The site on this Fusarium PA14 domain-containing protein poses a problem of mixed chemistry. Its strands and adjoining loops expose aromatic and aliphatic side chains right beside amides, hydroxyls and acids, so a binder that covers the greasy surface also takes water away from polar groups. The binder here is a nanobody, and residues are numbered sequentially along each chain. All structures and outcomes are computed, with a prediction of the interface deciding each comparison and nothing measured in an assay.

Target: MSSAQGFITSTQPGRFTATFNIDDGVYVFSGNVNPPTQPFQSNFATLEYNSVESLGGFQQFNGIIGSGNEVSFTFSDGTAIKGPLDIPVNPASQVSGTGSWSLS

Starting nanobody: QVQLVETGGGLVQAGGSLRLSCATSGFIFKILNSGWYRQAPGKERELVASIFSSGGPLYADSVKGRFTISRDNAKNTISLEMNSLKPDDTAVYYCNIWIRGPGLTENWGQGTQVTVSS

The predicted pose of the binder on its target:
Amino acid sequence: MSSAQGFITSTQPGRFTATFNIDDGVYVFSGNVNPPTQPFQSNFATLEYNSVESLGGFQQFNGIIGSGNEVSFTFSDGTAIKGPLDIPVNPASQVSGTGSWSLS
Amino acid sequence: QVQLVETGGGLVQAGGSLRLSCATSGFIFKILNSGWYRQAPGKERELVASIFSSGGPLYADSVKGRFTISRDNAKNTISLEMNSLKPDDTAVYYCNIWIRGPGLTENWGQGTQVTVSS
Repeated sequence: MSSAQGFITSTQPGRFTATFNIDDGVYVFSGNVNPPTQPFQSNFATLEYNSVESLGGFQQFNGIIGSGNEVSFTFSDGTAIKGPLDIPVNPASQVSGTGSWSLS
Repeated sequence: QVQLVETGGGLVQAGGSLRLSCATSGFIFKILNSGWYRQAPGKERELVASIFSSGGPLYADSVKGRFTISRDNAKNTISLEMNSLKPDDTAVYYCNIWIRGPGLTENWGQGTQVTVSS
């Protein structure tokens, strides 16, 4: 299990991106959550992953936004994206969704 | 290596205004997630304001309506206009910028002291 540092941004309801640096590559996950949430941000996010090859294609995830002032997304392949929320989200929300990785 | 330089801090009376600026140096393709954080003695560092992509900026509740963050992508700088300052705004203010170069790096400034006297 490897880790990378980056950030999570949500500027419109129901959508977010998460951006991480691995070596010289920049990996971006673009996702949709249900139910839609208020805007959220984590400037100090961590990606946990098995290999860079798993950071590709369409993925499904479950998540929690706001609990313990954190955001956490867990992918079906064991990949995880998590970080502290820069501004609280109340009430906390359990979400699910889909998205895709891209190499930028 | 990229360096961030904050300017504009200082001593000001309550109700006054200051403008902080954070300039980047070195080779960069562009600045991404950017923001201002502050830390008062004995407290944890907290977000003041952030700005990135085409979405609106994000502000801590304690500064909404008084502070304005802006970004100049041509100069790769961010600024924080601080109005109606209160003693509770006293802190060291840091800029933090995620910078795209060959990869992606998180960068912090050295901090600038803002002191608001009553």

The first mutant, Leu58Trp, enlarges a CDR2 residue that rests against target Gln41 and Ile87. It scores far below the starting design. No reliable binding pose emerges, possibly because the indole is too bulky for the space leucine occupies.

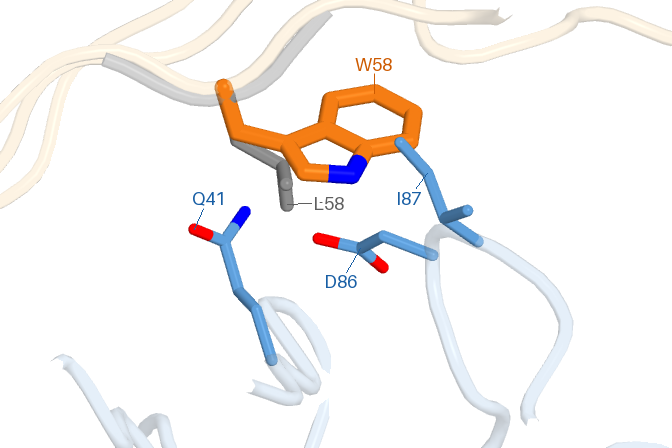
Leu58Trp is laid onto the earlier pose, with the old side chain gray, the new one orange, and target Gln41, Asp86 and Ile87 blue. Dashes in these pictures mark polar contacts in a single prediction; the text counts only contacts that most of the models share.

Glu106Gln removes a charge from a CDR3 residue lying against target Phe44. The calculation favors it, and it becomes the working design. The glutamine keeps that contact and adds a hydrogen bond to the backbone of target Asn43, while binder Leu104 now reaches target Val26. An amide can donate a hydrogen bond where a carboxylate cannot, and is probably cheaper to bury beside an aromatic ring.

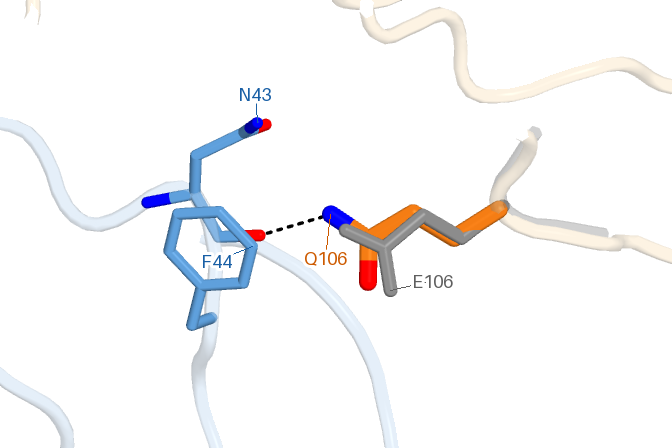
Glu106Gln is shown with target Asn43 and Phe44.

Trp98Arg replaces a CDR3 residue that covers target Gln5, Gly6 and Phe7 and hydrogen-bonds to both the backbone and side chain of Asn43. Predicted affinity is far lower, and the complex can no longer be modelled with confidence. Arginine offers hydrogen-bond donors, but its flexible, charged chain is likely a poor substitute for a broad ring.

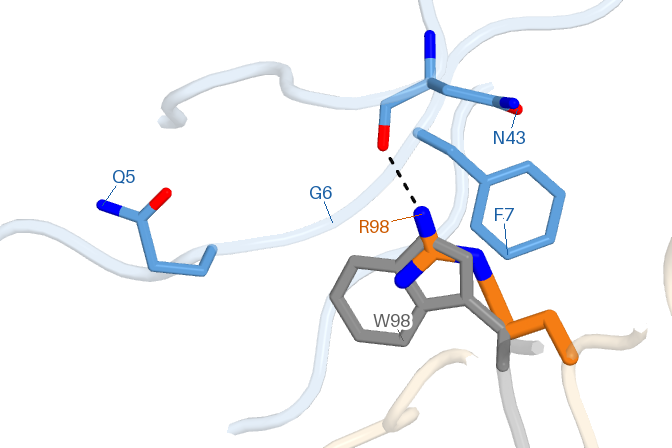
Trp98Arg is shown with target Gln5, Gly6, Phe7 and Asn43.

In CDR2, Phe52His alters a ring that touches target Thr9 and Gln41. The mutant scores level with the working design, so phenylalanine stays. Histidine keeps only the Thr9 contact, which suggests that packing on Gln41 from here matters little.

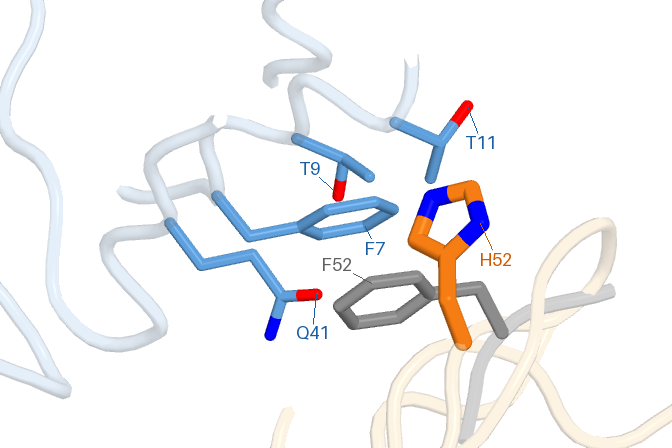
Phe52His appears beside target Phe7, Thr9, Thr11 and Gln41.

Trp98Phe puts a smaller aromatic in place of the indole that spans target Gln5 to Phe7 and bonds to Asn43. It is strongly disfavored. The phenyl ring touches target Gly6, Phe7 and Asn43 but makes no hydrogen bonds, and binder Asn96 also loses its bond to Asn43. Aromatic packing alone appears insufficient.

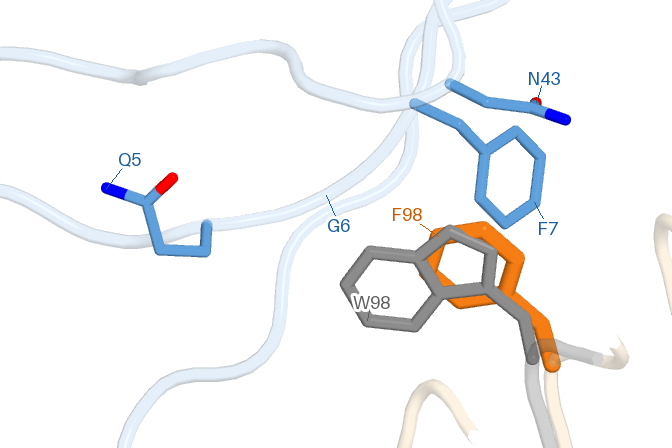
Trp98Phe is drawn with target Gln5, Gly6, Phe7 and Asn43.

Ser50Gly strips the side chain from a CDR2 residue hydrogen-bonded to target Gln41. It scores far below the working design and yields no dependable pose. Losing the hydroxyl may be responsible, though glycine could also loosen the binder's strand.

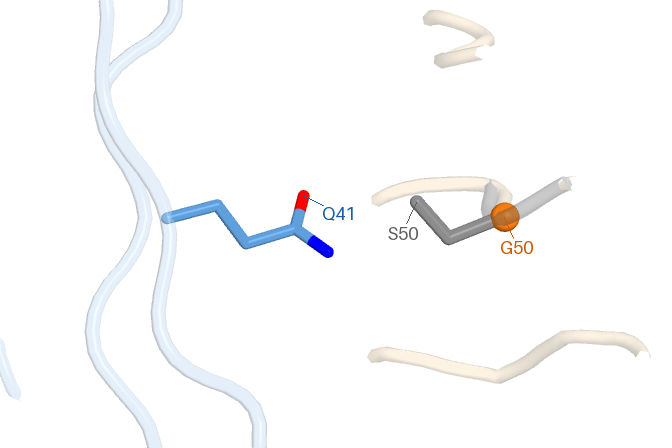
Ser50Gly is laid onto the earlier pose beside target Gln41.

Arg100Tyr changes a CDR3 residue that leans on target Val26. Predicted affinity is essentially unchanged, and arginine is retained. Tyrosine makes the same contact, so the position seems to supply packing surface without needing a charge.

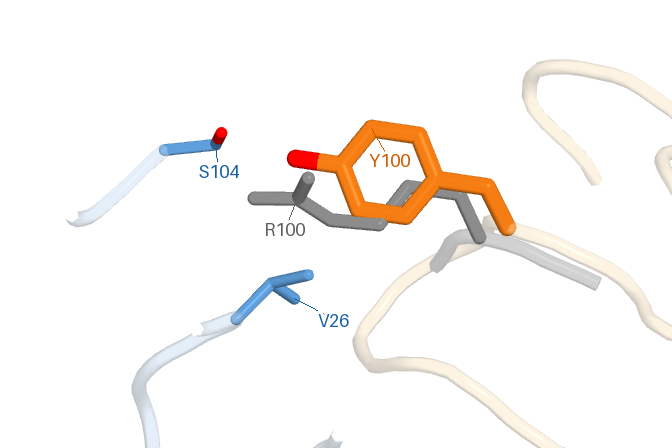
Arg100Tyr is shown with target Val26 and Ser104.

Trp98Leu places an aliphatic side chain where the indole meets target Gln5, Gly6, Phe7 and Asn43. This is computed to be highly unfavorable, leaving the binder's placement uncertain. Leucine is hydrophobic, but it presumably misses both the reach of the indole and its NH donor.

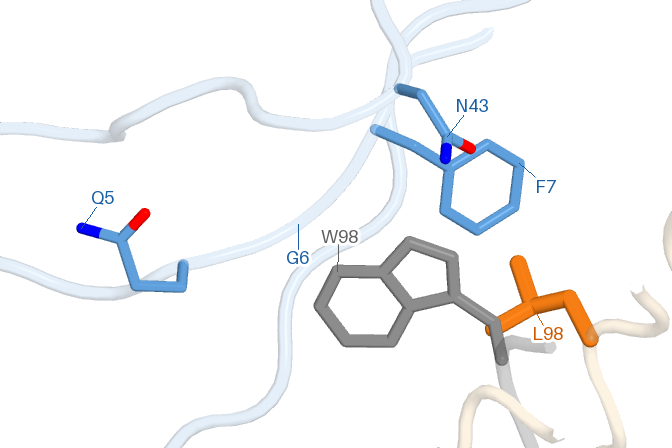
Trp98Leu appears with target Gln5, Gly6, Phe7 and Asn43.

Asn96Glu lengthens and charges a CDR3 residue that hydrogen-bonds to target Asn43. The mutant scores below the working design. Glutamate still bonds to Asn43, so the contacts do not explain the drop; the cost of partly burying a charge is one possibility.

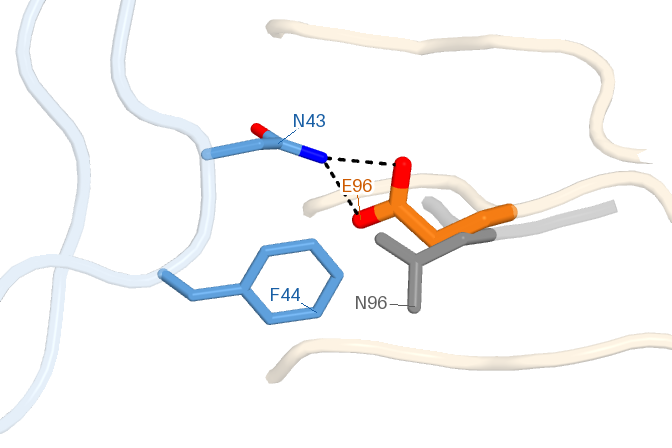
Asn96Glu is shown with target Asn43 and Phe44.

In CDR1, Asn33Asp turns an amide resting on target Phe7 into an acid of similar shape. Predicted affinity is much lower. Aspartate keeps Phe7 and gains a hydrogen bond to target Gln41, but binder Trp98 loses target Gln5 and binder Leu104 loses target Val26. The new bond probably cannot repay the cost of desolvating a carboxylate beside the ring.

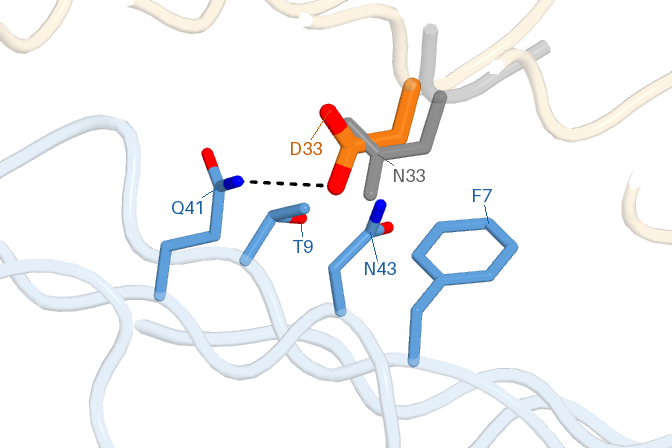
Asn33Asp is drawn with target Phe7, Thr9, Gln41 and Asn43.

Asn33Arg brings the opposite charge to the same contact with target Phe7. The calculation strongly disfavors it. Yet arginine packs against target Phe7 and Asn43, hydrogen-bonds to Gln41 and Asn43, and forms a salt bridge with Asp86, although binder Leu104 again loses target Val26. A charge of either sign seems costly here, even when it finds partners.

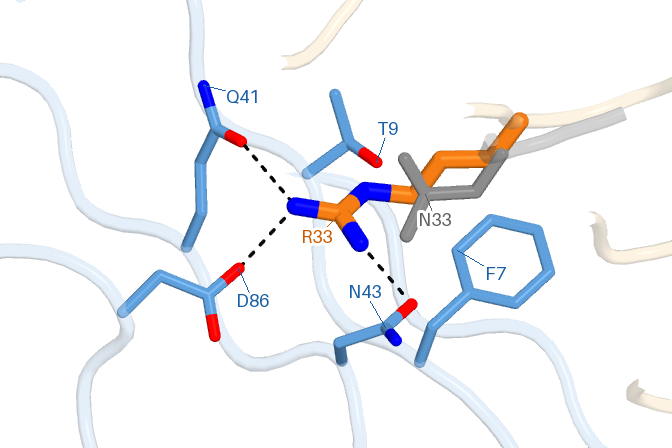
Asn33Arg is drawn with target Phe7, Thr9, Gln41, Asn43 and Asp86.

Leu104Asp substitutes a CDR3 leucine that lies against target Phe7, Asn21 and Val26, with a backbone hydrogen bond to Asn21. It scores far below the working design. No convincing complex is predicted, plausibly because a carboxylate is ill suited to covering this largely nonpolar patch.

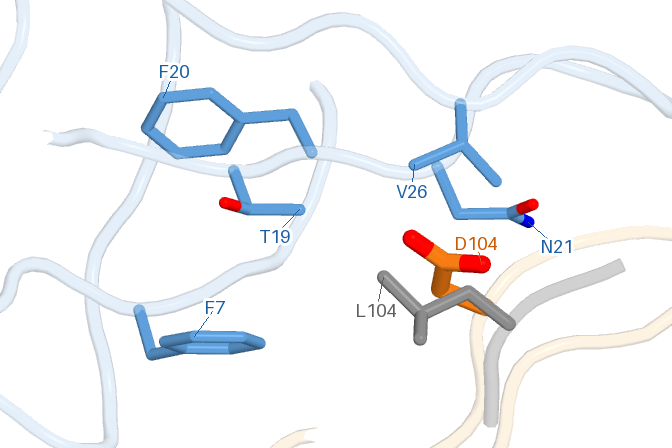
Leu104Asp is laid onto the earlier pose near target Phe7, Thr19, Phe20, Asn21 and Val26.

Gly55Ser adds a small side chain to a CDR2 residue that only grazes target Thr11. Predicted affinity is higher, and the substitution joins Glu106Gln in the working design. Serine merely brushes target Thr9, Ser10 and Gln41, so the contacts offer no clear explanation. It may steady the loop by limiting backbone freedom.

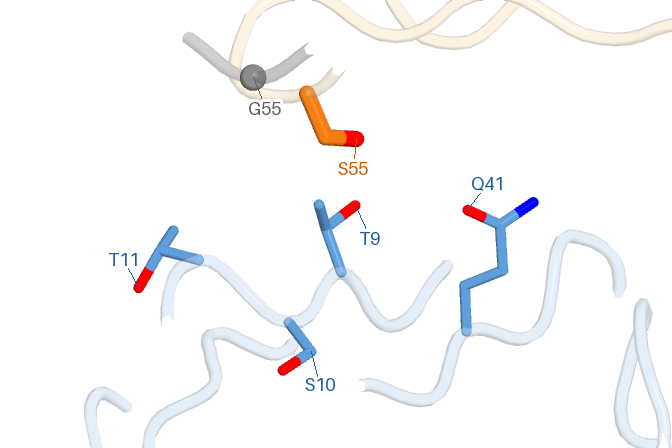
Gly55Ser is shown with target Thr9, Ser10, Thr11 and Gln41.

Asn33Leu swaps the amide on target Phe7 for a hydrocarbon of similar size. It is computed to be favorable and is carried forward. Leucine contacts target Phe7, Thr9, Gln41 and Asn43. Nearby, binder Phe52 trades target Gln41 for Phe7, and binder Leu104 gains target Thr19. Taken with the aspartate and arginine mutants, this suggests a position that rewards uncharged packing, even against polar residues.

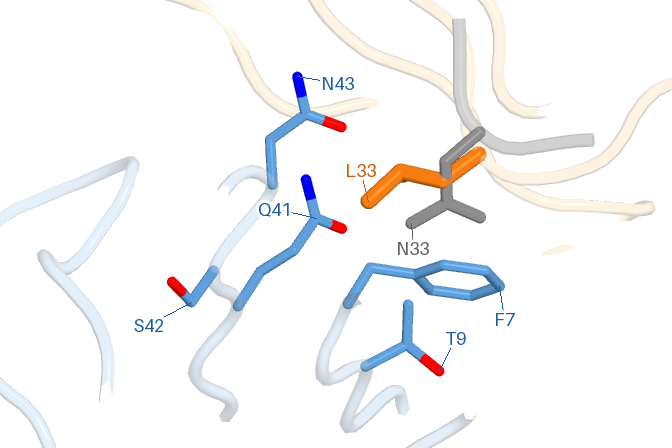
Asn33Leu appears among target Phe7, Thr9, Gln41, Ser42 and Asn43.

Leu58His introduces a polar ring where leucine meets target Gln41 and Ile87. The mutant scores far below the new working design. The binder shifts, leaving histidine in only faint contact with target Asn43, while binder Leu33 loses target Thr9 and binder Trp98 loses target Gln5. With tryptophan also disfavored, leucine's aliphatic shape seems to fit better than a flat ring.

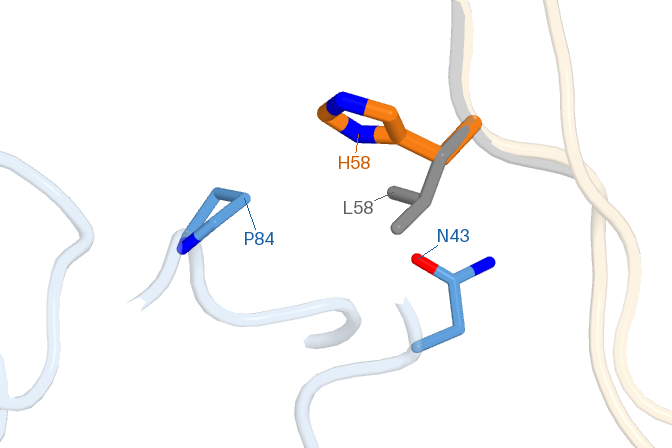
Leu58His is shown near target Asn43 and Pro84, with the old binder laid onto the new pose.

Trp98Ala removes the whole ring system linking target Gln5, Gly6 and Phe7 with Asn43. Predicted affinity is far lower. Alanine touches only Phe7, and binder Tyr37 loses target Phe44. Hydrogen bonds appear from binder Ser55 to target Thr11 and from binder Gln106 to the side chain of target Asn43, but evidently do not compensate. The indole's value probably lies in combining broad packing with hydrogen bonding.

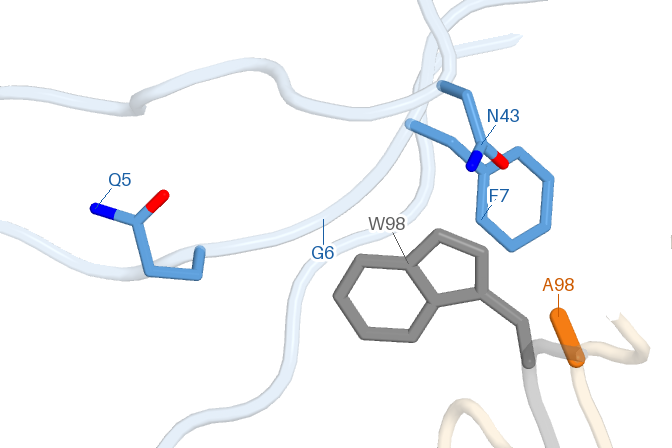
Trp98Ala is shown with target Gln5, Gly6, Phe7 and Asn43.

Gln106Ile replaces the amide that lies on target Phe44 and bonds to the Asn43 backbone. It is heavily disfavored by the calculation, which settles on no trustworthy pose. Isoleucine cannot make that side-chain bond, and its branching near the backbone may fit poorly. Removing glutamate's charge is therefore unlikely to be glutamine's only merit.

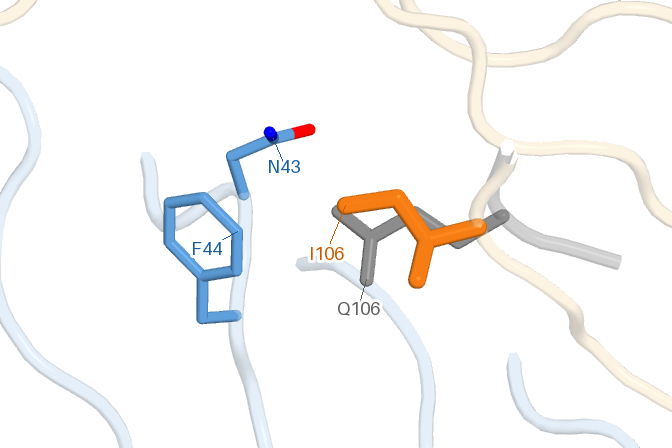
Gln106Ile is laid onto the earlier pose beside target Asn43 and Phe44.

Leu104Trp enlarges a residue now nestled among target Phe7, Thr19, Phe20, Asn21 and Val26. It scores far below the working design. Tryptophan hydrogen-bonds to Asn21 but packs only against that residue and Val26, and binder Tyr37 loses target Phe44. Considering aspartate as well, this patch appears to select for size as well as hydrophobicity.

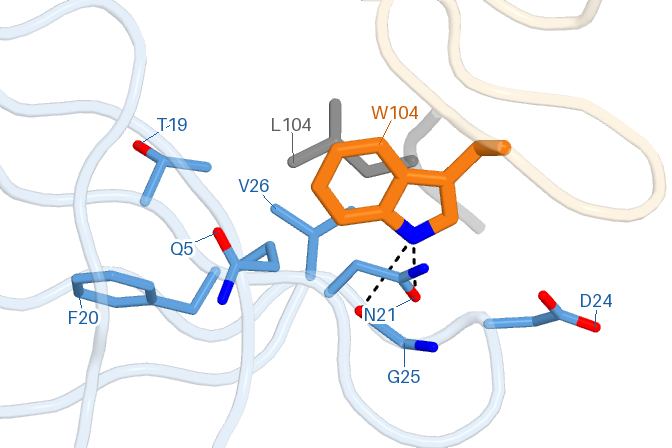
Leu104Trp is drawn with target residues including Thr19, Phe20, Asn21 and Val26.

The best design overall carries Asn33Leu, Gly55Ser and Glu106Gln. It scores far above the starting nanobody, and its interface is predicted with confidence.

Final nanobody: QVQLVETGGGLVQAGGSLRLSCATSGFIFKILLSGWYRQAPGKERELVASIFSSSGPLYADSVKGRFTISRDNAKNTISLEMNSLKPDDTAVYYCNIWIRGPGLTQNWGQGTQVTVSS

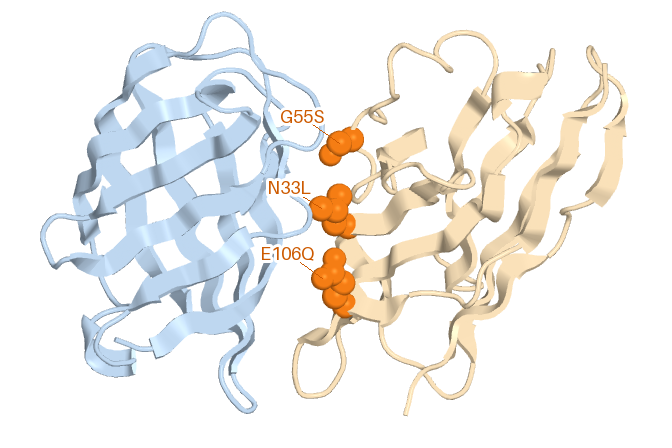
The final complex is shown with the target pale blue, the binder pale orange, and the side chains that differ from the start as orange spheres.

The predictions favor a binder that surrounds target Phe7 with nonpolar side chains and meets target Gln41 and Asn43 with neutral hydrogen-bonding groups. Binder Trp98 does both jobs, and no replacement tried comes close. Leucine is preferred at binder positions 33, 58 and 104. On the polar side, the calculation favors binder Ser50 facing target Gln41, and binder Asn96 and Gln106 facing target Asn43. Serine is preferred to glycine at binder position 55, on the rim. Framework residues Tyr37 and Trp108 cover target Phe44, and framework Leu47 meets target Asp86 and Ile87, though their contributions are untested.

Binder positions 52 and 100 show some latitude, accepting histidine and tyrosine respectively. The predictions argue against charge at binder position 33, acids at 96, 104 and 106, rings at 58 and 104, and the loss of side-chain hydrogen bonds at 50, 98 and 106. Added polar contacts, even a salt bridge, do not by themselves bring higher predicted affinity at this site.